The target is translation initiation factor IF-5A from Streptomyces.

Target sequence: MSDVDLDFEPSAEASGSDTFPVRAGTLRRNGHVLMDGFPCRLTDVSISKSGQHGRTEVNLTGIDVFTGDRHEDMHPCAHDVEVPVVVHTEYVLAGIDDGYLSLLVGSSGETRDGVALPEGVLGRAIESDFAAGRDVRVAVTRAMGREAVTGHRAE

Starting binder: DIFDEIAEYIKEDLILMFKYAKENGKDFDFFVNYFEMLLNLLAEDGMSKKKINELIEFEKELIKKLQ

Here is the predicted structure of the unmutated complex.
């Protein structure tokens, strides 16, 4: 007897912690890399080689894409490092309700919910511009299973 | 020449990235866009147009082989 239960296979949709490997020596300023387990945007990349037989090493300074925390690291250029998949998407703000944003998806008039209004200066600016009747667009960053508003513009 | 070394690492990365994409069902367009961004940054850092074009041709041939 080998009945396979109709039980549904659990969703394989792990919440977006995709990374891919690269050689550290190919990292460039304004690219991304995991630093201390955090998705960072590189603000400084320098390569050094000491002596005729010294290893070529890359020195990295990066900023956590969500928090702005600074990270520094160093790797031999031939070593593999992980690059996070970082997605930046701009949405038209359709509403703010109980600290959450309603964002227009594409051109169909469909909205998505569940993205929190950021705290601090950014959130206050978004609220103020929207209440003033301006066309507000928010930049949403997704990386490592996390999603947050990281910028805005108003017209 | 540091750009010669960097170019060789980039070829290794292209192979790694596109094989990874194929094996894991990831979007080739994402990695094409990643590579275009990388080349723009390298050009800003002073990599010659000749080397840039060689890397572009390498990417094209690699994608052709993997499709």
């Amino acid at each position: 007897m080998s009945d396979v239960d109709l039980d549904f296979e659990p969703s394989a949709e792990a919440s977006g912690s995709d990374t891919f490997p690269v050689r550290a020596g190919t990292l460039r300023r304004n690219g991304h890399v995991l630093m201390d387990g955090f998705p960072c945007r590189l603000t400084d990349v320098s390569i050094s080689k000491s002596g005729q037989h010294g290893r070529t090493e890359v020195n990295l300074t990066g900023i956590d894409v969500f928090t702005g925390d600074r990270h520094e690291d160093m790797h031999p250029c031939a070593h593999d490092v992980e690059v996070p998949v970082v997605v930046h998407t701009e949405y038209v703000l359709a509403g703010i309700d109980d600290g959450y944003l309603s964002l227009l998806v594409g051109s169909s008039g469909e909205t998505r919910d569940g993205v929190a209004l950021p705290e601090g200066v950014l959130g206050r600016a978004i609220e103020s511009d929207f209440a003033a009747g301006r066309d507000v667009r928010v930049a949403v960053t997704r990386a490592m299973g996390r999603e947050a508003v990281t910028g805005h513009r108003a017209e | 020449d540091i750009f010669d070394e960097i170019a060789e690492y980039i070829k290794e990365d292209l192979i790694l990235m596109f094989k990874y994409a194929k094996e894991n069902g990831k979007d080739f367009d994402f990695f094409v866009n990643y590579f275009e961004m990388l080349l723009n940054l390298l050009a800003e850092d002073g990599m010659s147009k000749k080397k840039i074009n060689e890397l572009i041709e390498f990417e094209k041939e690699l994608i052709k082989k993997l499709q």

All structures and outcomes described here are computed predictions, with no experiment behind them.

The first variant makes the replacement M37K in the binder's second helix, and predicted binding stays about the same. The starting design has no reliable placement on the target, whereas here K37 lies against the target's V4 and L6. That brings no clear advantage, so the start remains the running best.

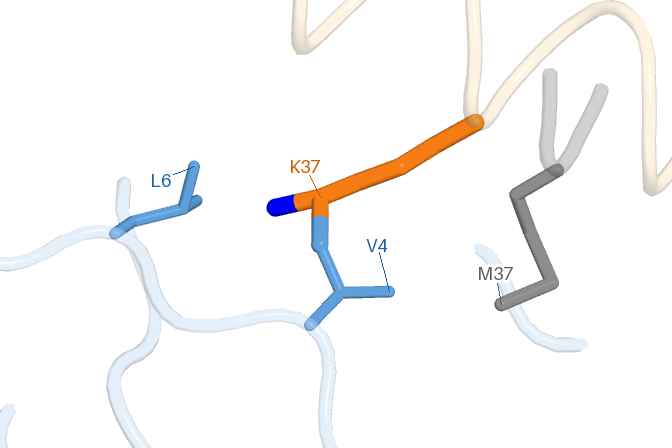
M37K near target V4 and L6, with the old side chain in gray, the new one in orange and target residues in blue. These views use one predicted model apiece and draw its polar contacts as dashes; the text counts only contacts that most of the models share.

Y9K and L42K put a lysine in each helix, and the modelled interaction gets weaker. Both trade a largely hydrophobic side chain for a charged one, but the binder's position is too uncertain to identify a lost contact.

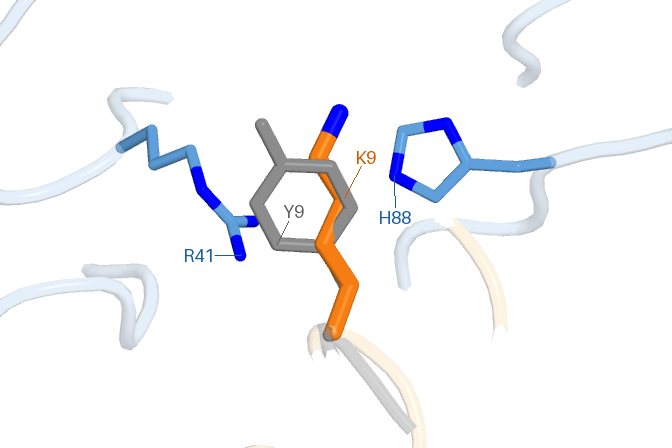
Y9K with target R41 and H88, the old binder overlaid on the new pose.

D13F, in the first helix, is predicted to impair binding. Exchanging this small acid for an aromatic ring still leaves the binder without a settled position.

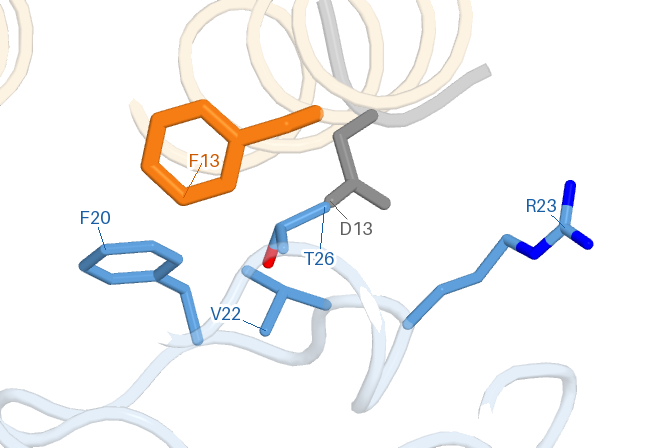
D13F with target F20, V22, R23 and T26.

Combining E12W and E44I gives a poorer predicted binder. Each helix loses a negative charge and gains hydrophobic surface, but no dependable interface emerges to explain the result.

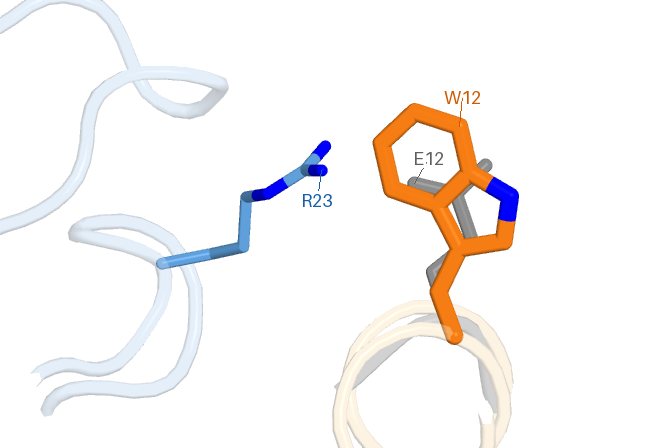
E12W beside target R23.

With I6W and M17F, the modelled interaction again weakens. Both enlarge hydrophobic side chains on the first helix, and the docking remains too doubtful to interpret.

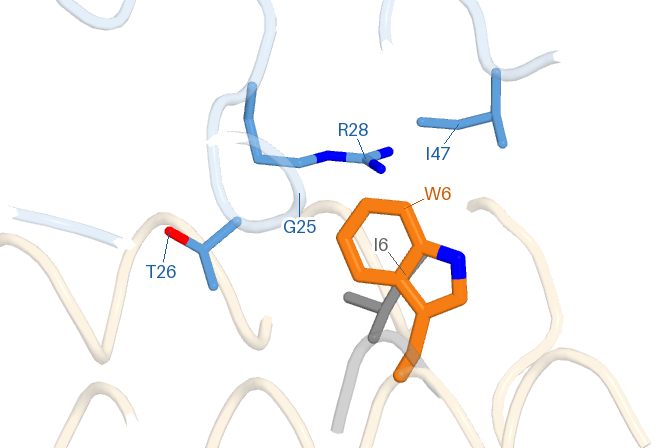
I6W with target G25, T26, R28 and I47.

I10R and D13H, also on the first helix, are together predicted to weaken binding. The helix becomes more positive without finding a trustworthy fit, and the start is still the running best.

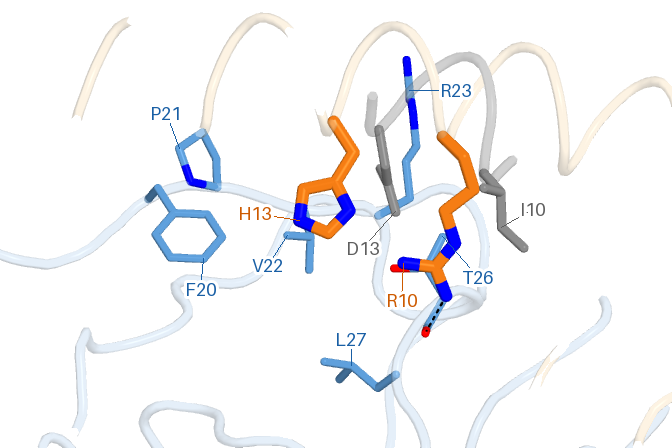
D13H and I10R near target F20, V22, R23 and T26.

Y9L is predicted to improve binding. The binder now takes a defined position, with L9 on its first helix resting against the target's R23, G25, C77 and A78. Leucine plausibly suits this patch of mostly small residues, though that does not mean tyrosine cannot fit. This variant becomes the running best.

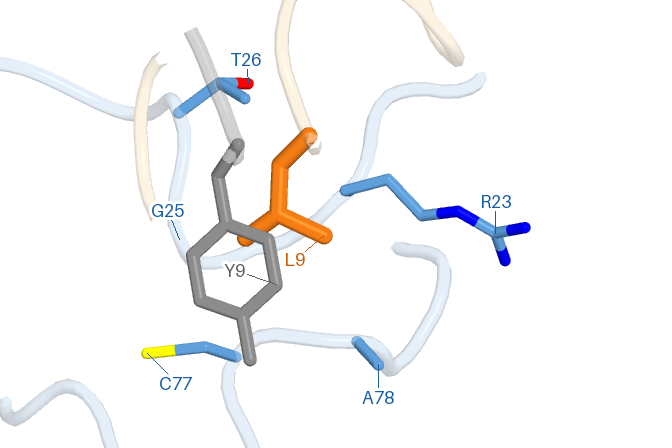
Y9L with target R23, G25, T26, C77 and A78.

Next come F30I and E44L in the second helix, and the modelled interaction gets weaker. F30 lay against the target's F20 and V85, while I30 only grazes V85. Binder position 44 has no lasting contact either way, so the lost aromatic packing is the likelier cause.

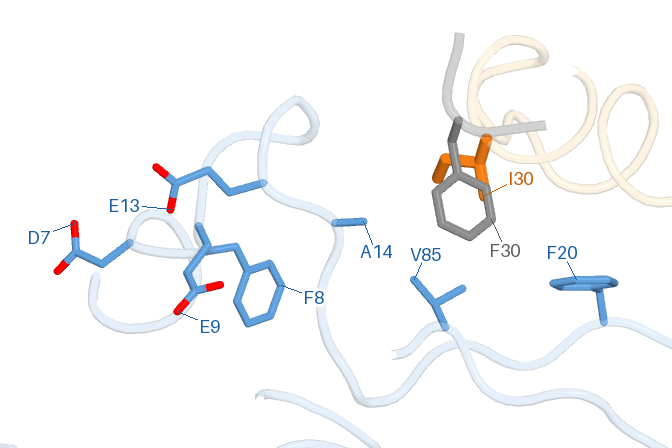
F30I with target residues including F8, F20 and V85.

K26S with E44Q leaves predicted binding essentially unchanged. In the binder's loop, K26 only brushed the target's S17, and serine brushes A14 and S15 instead. Binder position 44 stays unengaged. Little seems to be at stake, and neither replacement is kept.

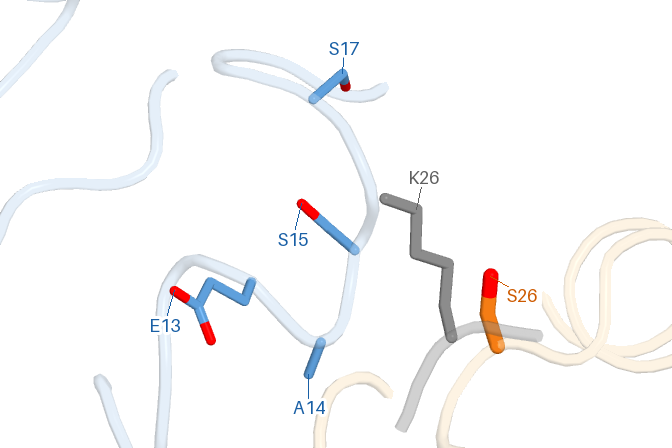
K26S near target E13, A14, S15 and S17.

D13S and D27S make a far better predicted binder, and both are carried forward. Like the aspartate, S13 touches the target's V22 and hydrogen-bonds to T26 and the R23 backbone, though it no longer packs against those two. Nearby, binder E5 gains a salt bridge to target K49, while binder E12 and L16 pick up packing against target R23 and V22, respectively.

Serine may offer the same hydrogen bonding without the cost of burying a charge. Loop position 27 has no stable contact before or after, but the two replacements arrive together, so neither can take sole credit.

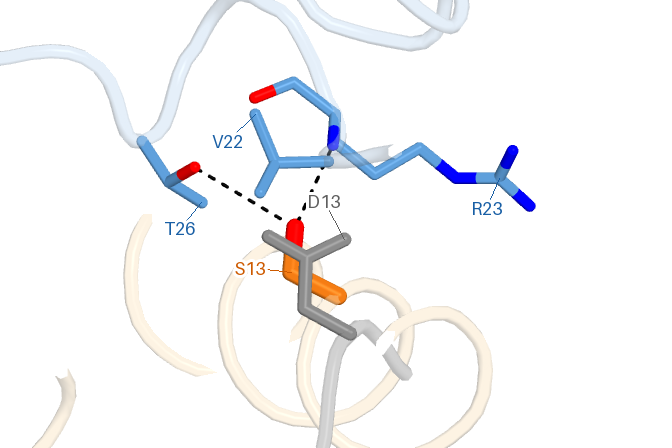
D13S with target V22, R23 and T26.

L38F, in the second helix, is predicted to weaken binding. Leucine hardly reached the target's T26 and R28, and phenylalanine presses against both. However, binder E5 and S13 lose their hydrogen bonds to target T56 and T26, and binder L9 leaves target A78. The larger ring seems to gain its contacts at the first helix's expense.

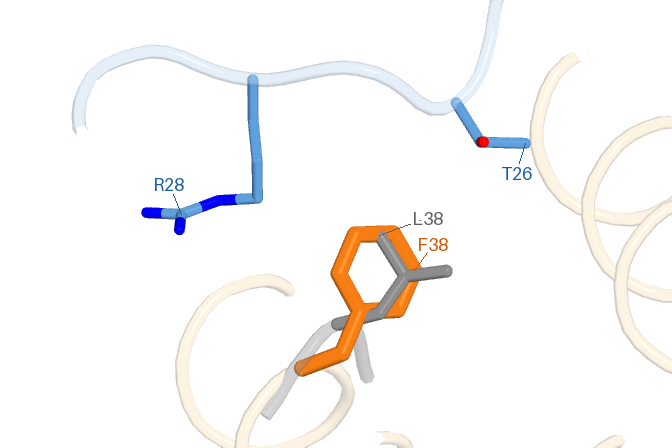
L38F beside target T26 and R28.

The modelled interaction also gets weaker with I10T and L16N. On the first helix, I10 rested on the target's T26, which threonine scarcely reaches. L16 covered the target's P21, V22 and R23, whereas asparagine hydrogen-bonds to D80 instead. The binder's E5 salt bridge and the S13 bond to target T26 also go. A new polar contact appears to be poor compensation.

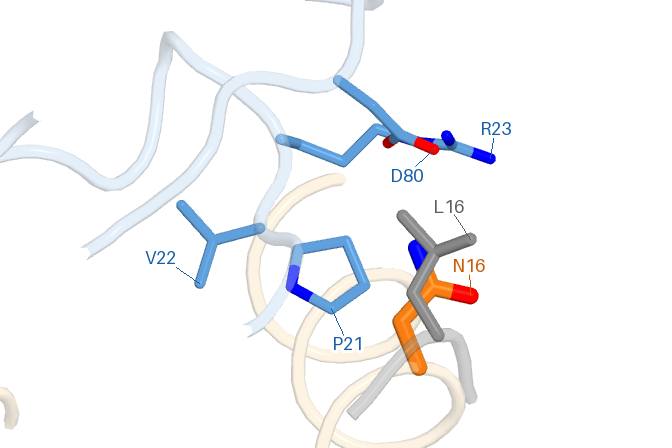
L16N with target P21, V22, R23 and D80.

F30K with F31A yields a much poorer predicted binder. The two phenylalanines shared a hydrophobic patch formed by the target's L6, F8, F20 and V85. K30 still touches target V85 and forms a salt bridge with D18, but A31 makes no sustained contact and the binder shifts. The rings probably help anchor the second helix, and both stay.

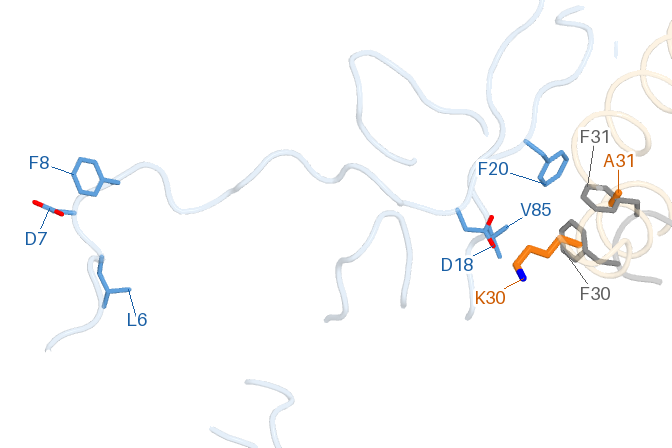
F30K and F31A with target L6, F8, D18, F20 and V85.

L9Y and M37K together are predicted to strengthen binding, giving a new running best. The restored Y9 gives up leucine's contact with target R23, keeps G25, C77 and A78, and adds a backbone hydrogen bond to T26. Where M37 only skimmed the target's L6, K37 forms a salt bridge with E9 and a hydrogen bond to the D7 backbone. Binder K26 also gains hydrogen bonds to the target's S17 and G16 backbone.

Earlier, M37K alone made little difference and leucine outperformed tyrosine. Their value apparently depends on the rest of the binder, which now includes S13 and S27.

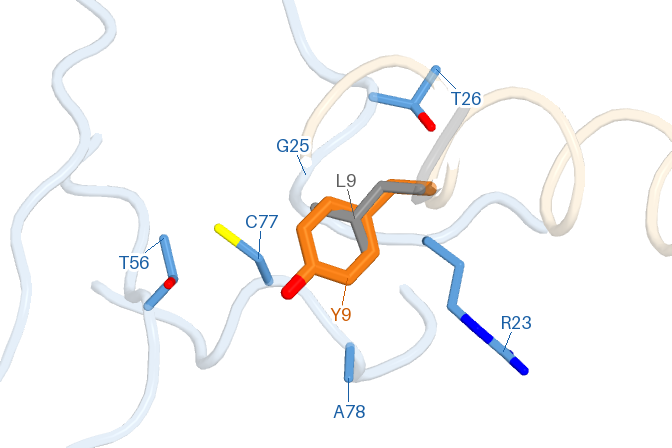
L9Y with target R23, G25, T26, C77 and A78.

Introducing I6Q and L16Q weakens the modelled interaction. Binder position 6 trades packing against target I47 for a hydrogen bond to R28. Q16 still touches the target's P21 and V22 and bonds to D80 and the R23 backbone, but binder M17 leaves target V22 and binder K26 loses its hydrogen bonds to G16 and S17. The new bonds may not repay the cost of taking polar groups out of water.

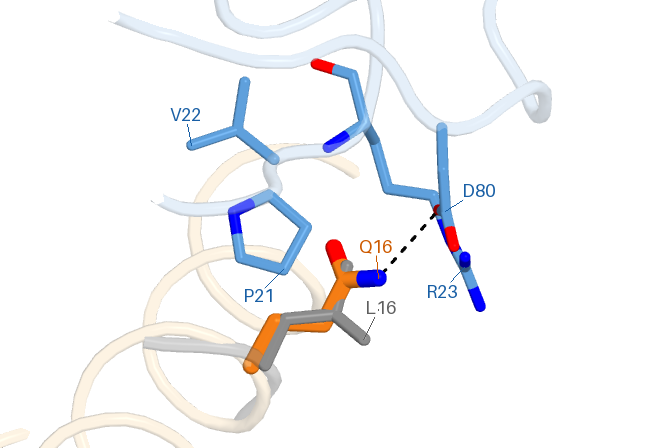
L16Q with target P21, V22, R23 and D80.

Y9L, this time paired with F18L, is predicted to impair binding. L9 regains target R23 but lacks the backbone bond to T26, and binder I6 slips off target I47. Binder position 18 has no regular target contact in either form, though it could support the fold, so the loss cannot be assigned to position 9 alone.

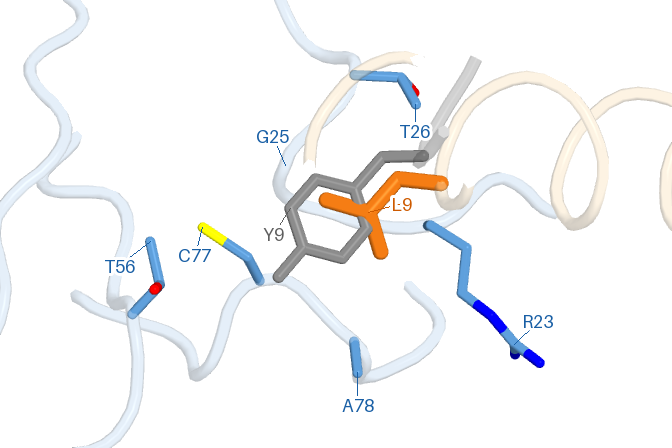
Y9L among target R23, G25, T26, T56, C77 and A78.

The variant carrying Y20T and L42F is a poorer predicted binder. On the first helix, Y20 lay across the target's F20 and P21 and hydrogen-bonded to the T19 backbone, while the shorter threonine just grazes P21. F42 keeps leucine's contact with target R28 and adds T26. Losing tyrosine's reach is a plausible cause, although the added bulk may contribute.

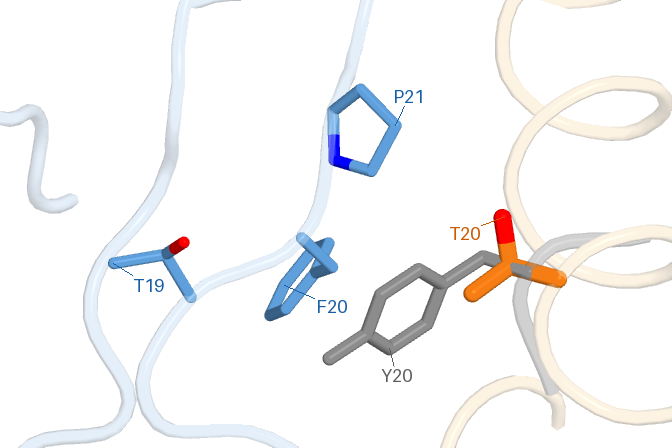
Y20T with target T19, F20 and P21.

Y34V on its own makes the modelled interaction weaker. From the second helix, tyrosine spanned the target's L6, F8 and F20, but valine reaches only F20. The binder's loop also loses hydrogen bonds to target S17 and E13. This patch seems to need a broad side chain.

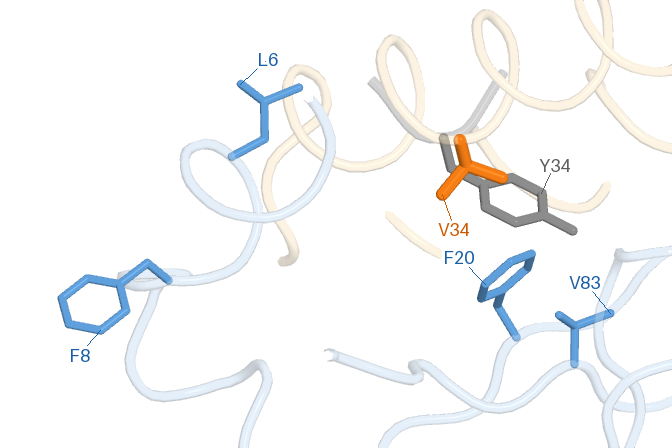
Y34V with target L6, F8, F20 and V83.

L16W with E44Y is predicted to weaken binding sharply. Of leucine's target partners P21, V22 and R23, tryptophan keeps only P21, and binder Y9 and S13 lose their hydrogen bonds to target T26. Y44 also gives up glutamate's hydrogen bond to target S2. Tryptophan may be too large to let the first helix sit closely, though its effect is not isolated.

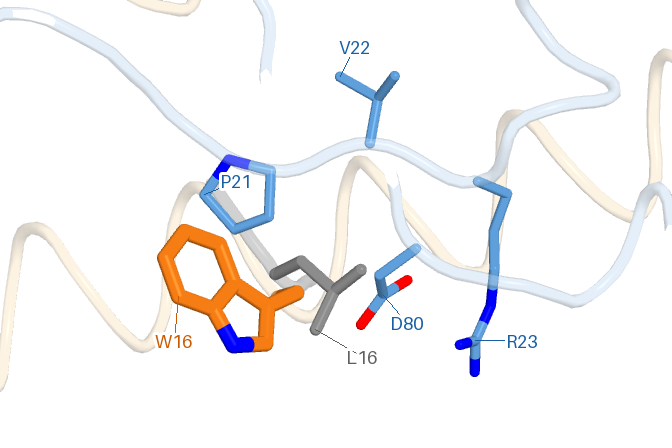
L16W with target P21, V22, R23 and D80.

The best design overall is the one reached with L9Y and M37K. It differs from the start by D13S, D27S and M37K, and is a far better predicted binder with a confidently modelled interface.

Final sequence: DIFDEIAEYIKESLILMFKYAKENGKSFDFFVNYFEKLLNLLAEDGMSKKKINELIEFEKELIKKLQ

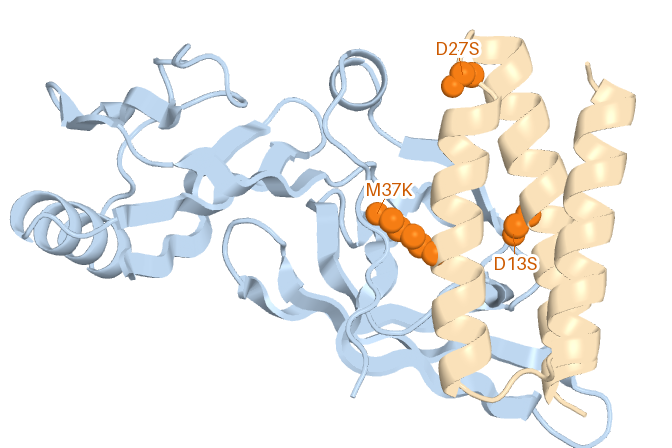
The whole final complex, with the target in pale blue, the binder in pale orange and side chains that differ from the start as orange spheres.

The predictions favor a binder whose first helix lies closely along the target from T19 to T26. That means a small, neutral hydrogen-bonding residue at binder position 13, a medium-sized hydrophobic one such as leucine at 16, and tyrosine's reach at 20. Position 9 covers the target's G25, C77 and A78 with either leucine or tyrosine, and the best design uses tyrosine.

On the second helix, they favor aromatic side chains at 30, 31 and 34, over the target's hydrophobic L6, F8, F20 and V85. Polar contacts surround this core in the final model: binder K26 and S27 hydrogen-bond to the target between E13 and S17, while binder E12, K37 and D45 pair with target R23, E9 and R28, respectively.

The changes to avoid, by the same predictions, are stripping those aromatic rings, making position 16 polar or very large, and adding bulk at 13 or 38. Several of these lessons come from paired replacements, but they share a pattern: a new contact seldom helps predicted binding when it costs the packing and hydrogen bonds already in place.